Substitutions in a nanobody against a PC4 domain protein

The target was the transcriptional coactivator p15 (PC4) C-terminal domain-containing protein from Bacillota.

Target sequence: MARKSSEPIQFTIEETIGVLSTTANGWQKELNLVSWNGAQPKFDIRSWSPDHTKMGKGITLTNDEMAALKETIQAAGL

Starting nanobody, numbered sequentially along the chain: QVQLVESGGGLVQAGGSLRLSCGASGTPFILDDMGWYRQASGKQRELVASITDDGDTNYADSVKGRFTISRDNAKNTVYLQMNSLKPEDTAVYYCKASVYVADEEYDYWGQGTQVTVSS

A model of the two together, with the target as the first chain:
Amino acid sequence: MARKSSEPIQFTIEETIGVLSTTANGWQKELNLVSWNGAQPKFDIRSWSPDHTKMGKGITLTNDEMAALKETIQAAGL
Amino acid sequence: QVQLVESGGGLVQAGGSLRLSCGASGTPFILDDMGWYRQASGKQRELVASITDDGDTNYADSVKGRFTISRDNAKNTVYLQMNSLKPEDTAVYYCKASVYVADEEYDYWGQGTQVTVSS
């Protein structure tokens, strides 16, 4: 695992794919394509504030992981 | 740019108490791990206490029962309540925070706050 000390974390939401849920205070759990520090975009699932200025914890998925997730969901009948 | 700012240090007599605070600014993230390290003059920096974003804590043996770590995720702030202070607790106390994103760990340190415990 790469470890970075005192480096900024910048992000760009390159594509909004979908909203999975919305809480009473307006936070949305979203699936997006996100570029972190100018890297190639990856799929990202996390909660965001309504204005996207704050974010919760999330998970990043490569293209291969997203493809595997799709197959897994289909196999489970979901 | 993430910045960590410690406060609450000072001079206190043995047996006394201090409460350290560390606020994080310049980040849209809720920080994953937060903690306190200390470095006494001529010694290596050592972990004092750590806390995860869901509240799991870890303490150095030398401070268990005397120090309590807590956090306020809405403010991105971590606290260290230090009771029953001893001269051996004299050190510069540093706040540390970590964020895990896109399979990378980002670490941030504060500038430190001096705690001096006199006999």

All structures and outcomes here came from computation rather than measurement, and real binding may differ.

The first mutant, Asp107Glu in the nanobody's CDR3, left predicted affinity about the same. The substitution kept the negative charge and lengthened the side chain. Neither version could be placed reliably on the target, so there were no contacts to compare, and the starting design remained the incumbent.

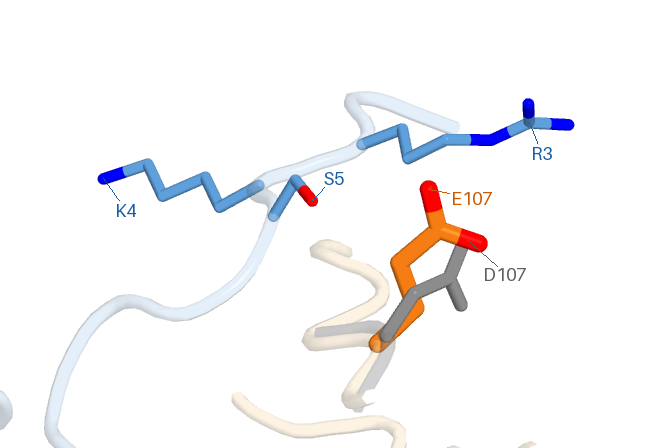
Asp107Glu near target Arg3, Lys4 and Ser5, with the old side chain gray, the new one orange and target residues blue. These views use one predicted model apiece and draw its polar contacts as dashes; some don't hold up in repeat predictions, and the text doesn't count them.

Phe29Tyr, in CDR1, made no appreciable difference to computed binding. It added a hydroxyl to the ring, but the binding geometry stayed uncertain and the substitution was dropped.

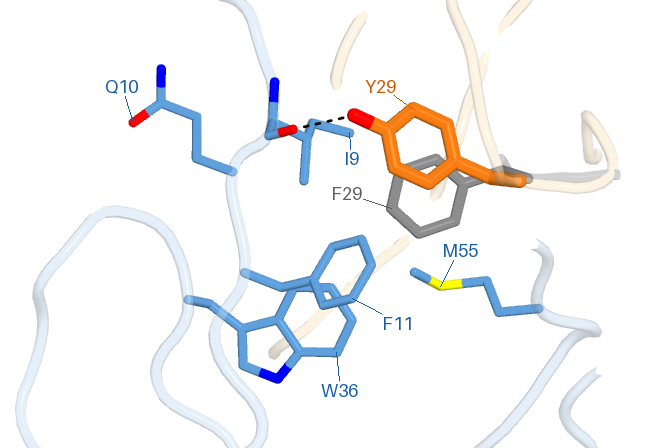
Phe29Tyr with target Ile9, Phe11, Trp36 and Met55.

With Tyr108Ser, in CDR3, predicted affinity was lower. A large aromatic side chain became a small polar one, though without a dependable pose for either design the loss could not be traced to a contact.

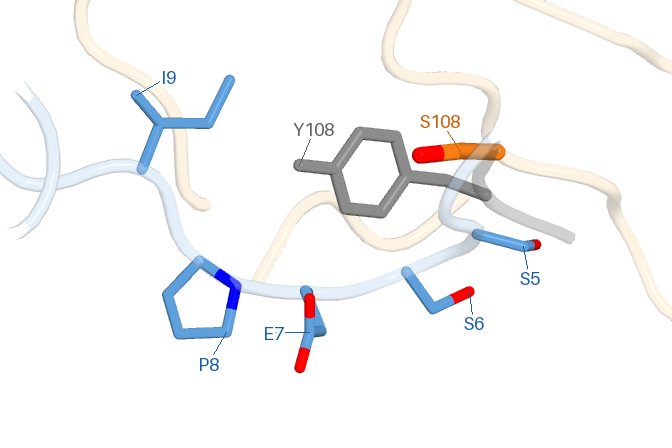
Tyr108Ser beside target Ser5 through Ile9.

Glu105Tyr, also in CDR3, raised computed binding and became the incumbent. The complex now had a well-defined pose, in which Tyr105 lay against target Arg3 and formed a backbone-to-backbone hydrogen bond with target Lys4. A flat ring can stack along an arginine side chain, which may have helped align the loop with the target's N-terminal strand.

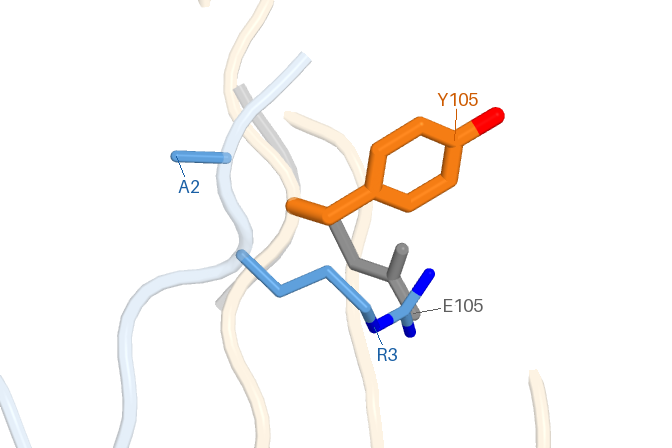
Glu105Tyr with target Ala2 and Arg3.

Predicted affinity held steady with Pro28Asn in CDR1, and the incumbent stayed. Proline had rested on target Met55. Asparagine kept the main-chain hydrogen bond to that residue but leaned on target Thr53 instead, hydrogen bonding to its backbone. The new polar contact may simply have offset the lost hydrophobic one.

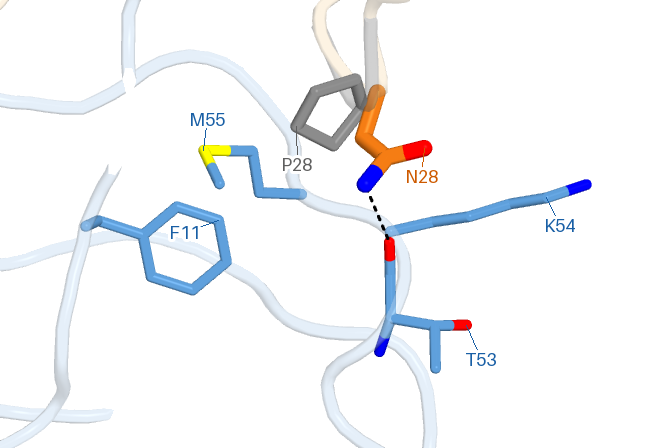
Pro28Asn with target Phe11, Thr53, Lys54 and Met55.

Computed binding went down with Asp107Ser. In the incumbent, Asp107 formed a salt bridge with target Arg3 and paired its backbone with target Lys4 and Ser6. The serine mutant had no reliable pose, suggesting that the charge helped hold the backbones together. Glutamate, tolerated earlier in a design of uncertain pose, had kept that charge.

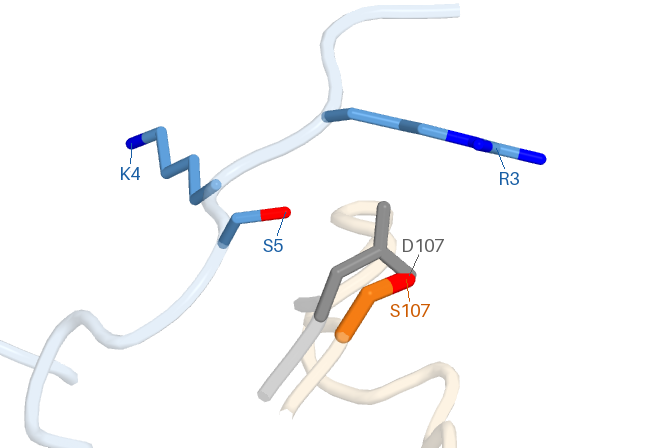
Asp107Ser with target Arg3, Lys4 and Ser5.

The next mutant combined Thr27Glu and Phe29Arg in CDR1 with Glu104Val in CDR3. Its predicted affinity was higher, and all three were carried forward. Glu27 reached target Lys54, where threonine had made no lasting contact. Arg29 gave up phenylalanine's packing on target Ile9, Trp36 and Met55 without finding a stable partner. Val104 kept the contact with target Lys4 and added Ala2. Meanwhile, the nanobody's Pro28 met target Ile9, and its Ile30 met target Gly56 and Lys57. No single substitution could be credited, since they arrived together.

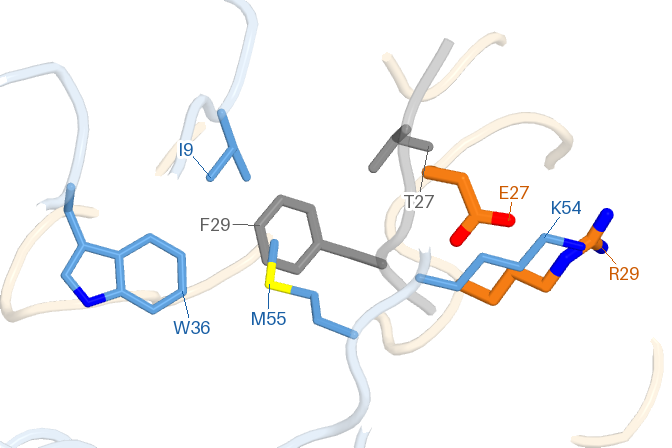
Phe29Arg and Thr27Glu with target Ile9, Trp36, Lys54 and Met55.

Asp32Asn, in CDR1, left computed binding essentially level and was not kept. The salt bridge to target Lys57 dwindled to a glancing contact. Nanobody Pro28 lost target Ile9 and Met55, and Ile30 lost target Lys57, while Arg29 settled against target Trp27. Either the bridge was worth little or the rearrangement compensated.

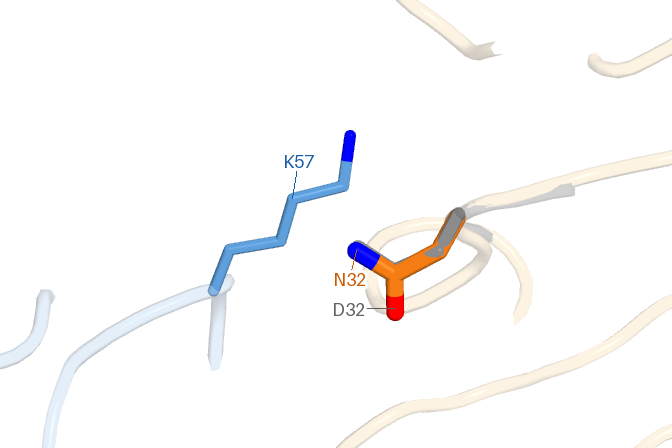
Asp32Asn with target Lys57.

Predicted affinity was far lower for Tyr105Leu. Yet leucine, like tyrosine, touched target Met1 and Arg3 and kept the backbone pairing with Ala2 and Lys4. Elsewhere, nanobody Val99 lost target Ile9 and nanobody Asp53 gained target Lys57. These contacts did little to explain so large a drop, although a branched side chain plausibly covered the arginine less well than a ring.

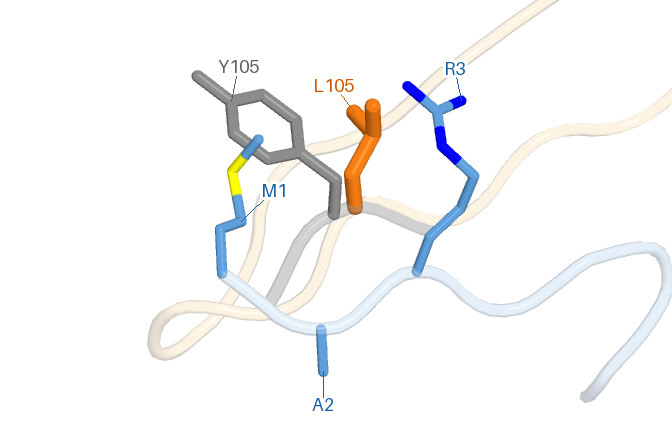
Tyr105Leu with target Met1, Ala2 and Arg3.

Val104Asp lowered computed binding. Valine had packed against target Ala2 and Lys4, whereas aspartate stayed on Lys4, formed a salt bridge with it and hydrogen bonded to the Ala2 backbone. The extra polar bonds perhaps failed to repay the cost of stripping water from a carboxylate. That reading also fitted the earlier replacement of glutamate here, though that had never been tested alone.

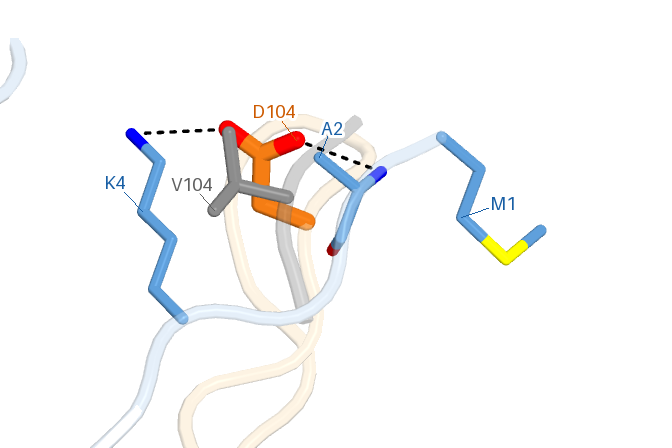
Val104Asp with target Met1, Ala2 and Lys4.

Pro28Met sent computed binding up, giving a new incumbent. Methionine touched the same target residues as proline, Ile9 and Met55. Its neighbor Glu27 now packed on target Ile9 and hydrogen bonded to the backbones of Ile9 and Met55, while nanobody Ile30 left target Gly56 and Val99 left target Ile9. Asparagine had also removed the proline ring, without benefit, so the gain probably owed something to a long, flexible hydrophobic side chain suiting this patch.

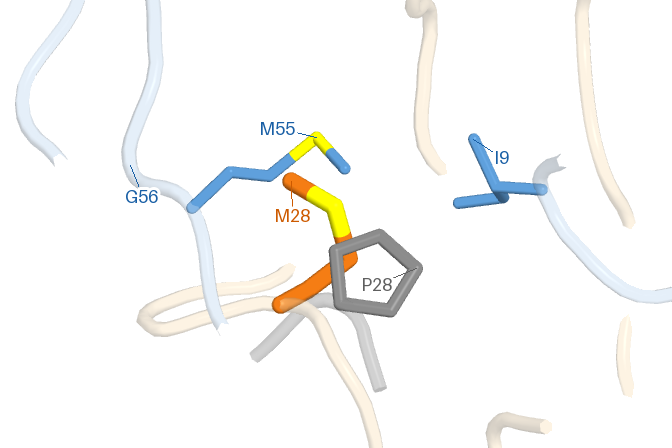
Pro28Met with target Ile9, Met55 and Gly56.

Computed binding fell sharply with Tyr106Glu in CDR3. Tyrosine had packed against target Lys4 and Ile9 and hydrogen bonded to target Asn37. Glutamate offered a charge for the lysine but no ring to cover nonpolar surface, and the mutant had no trustworthy pose.

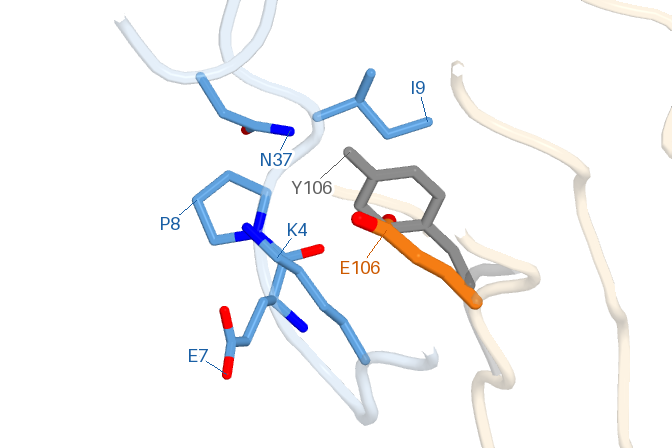
Tyr106Glu, laid onto the earlier design's pose, with target Lys4, Ile9 and Asn37.

For Tyr108Phe, predicted affinity was practically unchanged, so tyrosine stayed. Tyrosine had rested on target Ser6 and hydrogen bonded to the backbone of target Glu7. Phenylalanine lay against target Ile9 instead, and the nanobody's framework residue Gln1 lost its bond to the target Ser6 backbone. The hydroxyl appeared dispensable when a ring remained.

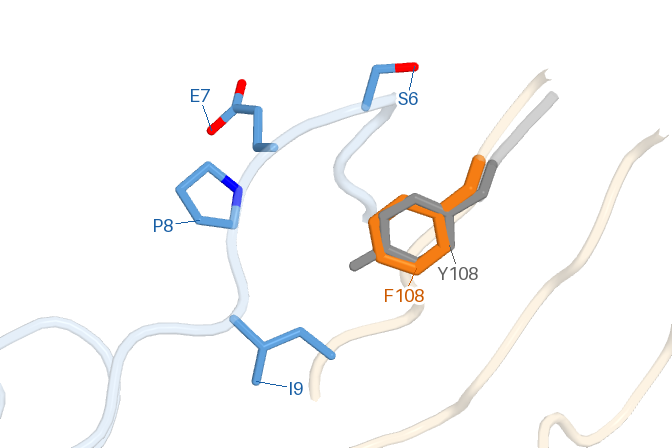
Tyr108Phe with target Ser6, Glu7, Pro8 and Ile9.

Arg29Met brought a large drop in predicted affinity. In the incumbent, Arg29 lay on target Trp27 and paired its backbone with target Met55, whereas methionine only packed on Met55. Nanobody Gln1 also lost its bond to target Ser6, and Glu27 came off target Ile9. Arginine's positive, planar end suits a tryptophan ring, and that pairing may have positioned CDR1.

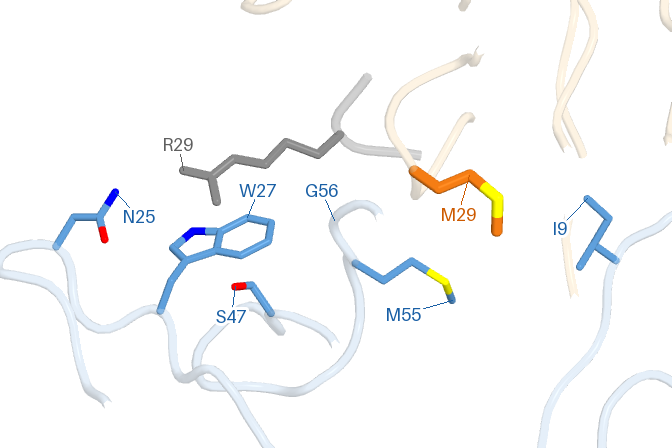
Arg29Met with target Ile9, Trp27, Met55 and Gly56.

With Tyr106Arg, predicted affinity was much lower. Tyrosine's contacts with target Lys4, Ile9 and Asn37 gave way to an uncertain pose. Since both charges had now fared badly, the site seemed to need a neutral ring able to pack and hydrogen bond at once.

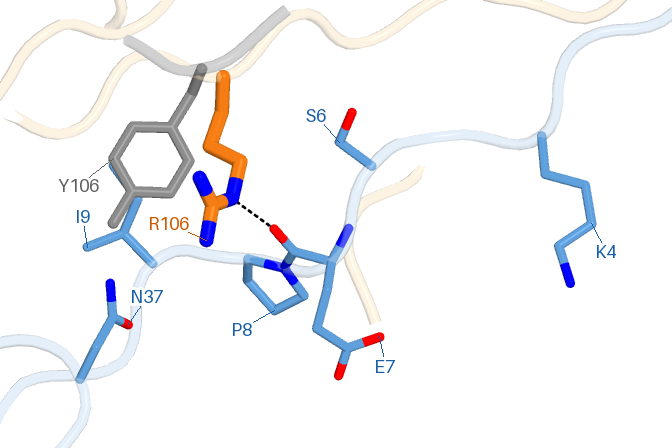
Tyr106Arg with target Lys4, Ile9 and Asn37.

Arg29Thr cut computed binding steeply. Threonine hydrogen bonded to the target Met55 backbone but did not reach target Trp27, and nanobody Glu27 lost its packing on target Ile9. The methionine mutant had lost these same contacts, supporting the inference that arginine on tryptophan steadied the loop.

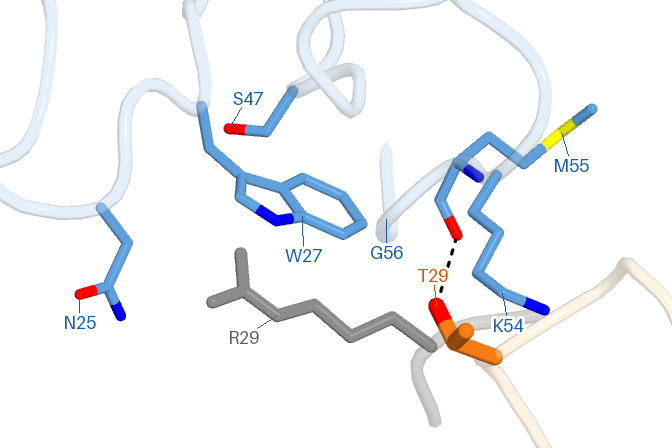
Arg29Thr with target Trp27, Lys54, Met55 and Gly56.

Computed binding declined with Gly26Leu in CDR1. Glycine had only grazed target Lys54, and leucine found no consistent partner. Nanobody Gln1 lost its bond to target Ser6, and Glu27 lost its hold on target Ile9. Glycine permits backbone shapes that other residues resist, so leucine may have distorted the loop.

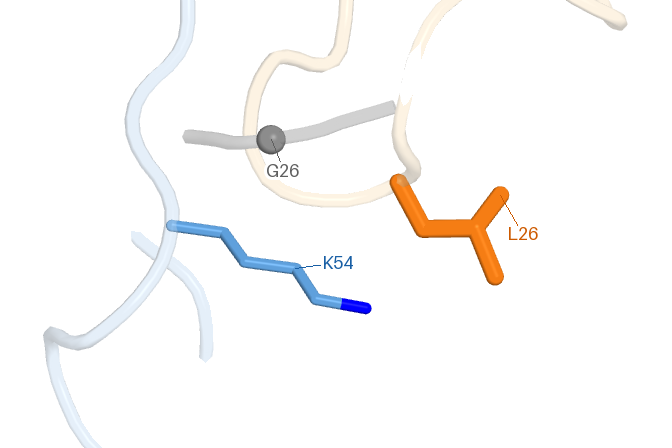
Gly26Leu near target Lys54, with the old binder laid onto the new pose.

Tyr108Asn gave a far lower predicted affinity. Tyrosine's contacts with target Ser6 and Glu7 vanished with no steady replacement. Nanobody Gln1 and Glu27 lost target Ser6 and Ile9 respectively, and new packing by Ile30 on target Gly56 and Val99 on target Ile9 did not compensate. Taken with the serine and phenylalanine mutants, this suggested that the ring mattered more than hydrogen bonding.

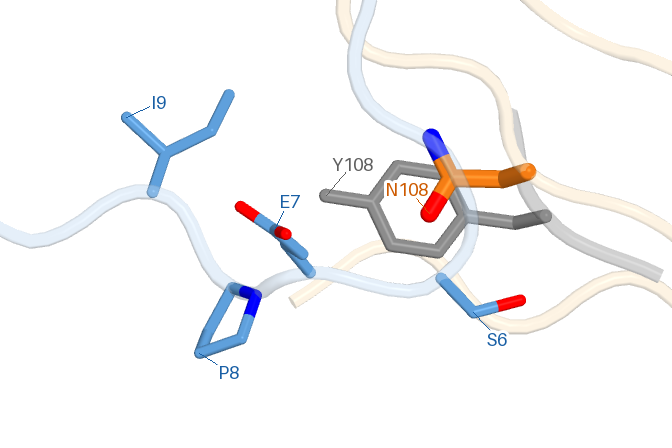
Tyr108Asn with target Ser6, Glu7, Pro8 and Ile9.

Predicted affinity was higher with Tyr100Arg in CDR3, which became the incumbent. Both side chains packed on target Met1. Nanobody Gln1 gained contact with target Glu7, while nanobody Asp103 lost a salt bridge with target Lys42. These shifts offered no clear reason for the gain.

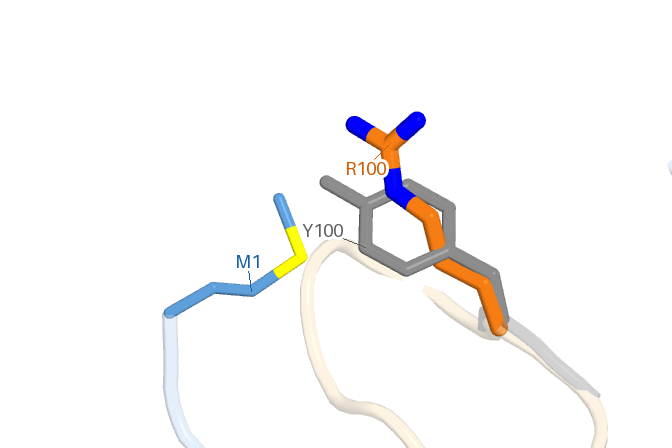
Tyr100Arg with target Met1.

That mutant was the best design overall, carrying Thr27Glu, Pro28Met, Phe29Arg, Tyr100Arg, Glu104Val and Glu105Tyr. Its predicted affinity was far higher than at the start, and its interface was confidently modelled.

Final sequence: QVQLVESGGGLVQAGGSLRLSCGASGEMRILDDMGWYRQASGKQRELVASITDDGDTNYADSVKGRFTISRDNAKNTVYLQMNSLKPEDTAVYYCKASVRVADVYYDYWGQGTQVTVSS

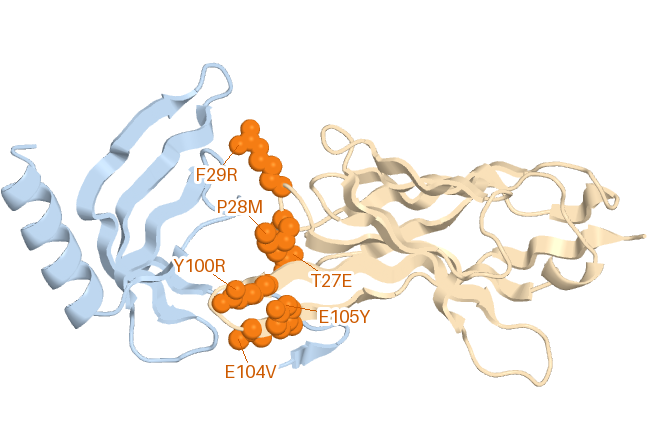
The final complex, with the target pale blue, the nanobody pale orange and side chains differing from the start as orange spheres.

The predictions favored a CDR3 paired backbone to backbone with the target's N-terminal strand. They preferred nonpolar valine at nanobody position 104, tyrosine at 105 and an acid at 107 against target Arg3, tyrosine at 106 among target Lys4, Ile9 and Asn37, and an aromatic ring at 108. Arginine was preferred to tyrosine at 100, for unclear reasons. In CDR1 they favored glycine at 26, methionine at 28 against target Ile9 and Met55, and arginine at 29 on target Trp27, with Glu27 bonding to the target backbone.

They disfavored charges at nanobody positions 104 (aspartate) and 106, leucine at 26 or 105, serine at 107, small polar residues at 108, and methionine or threonine at 29. On this target, well-placed rings and packing that supported the backbone pairing generally seemed to count for more than an added salt bridge.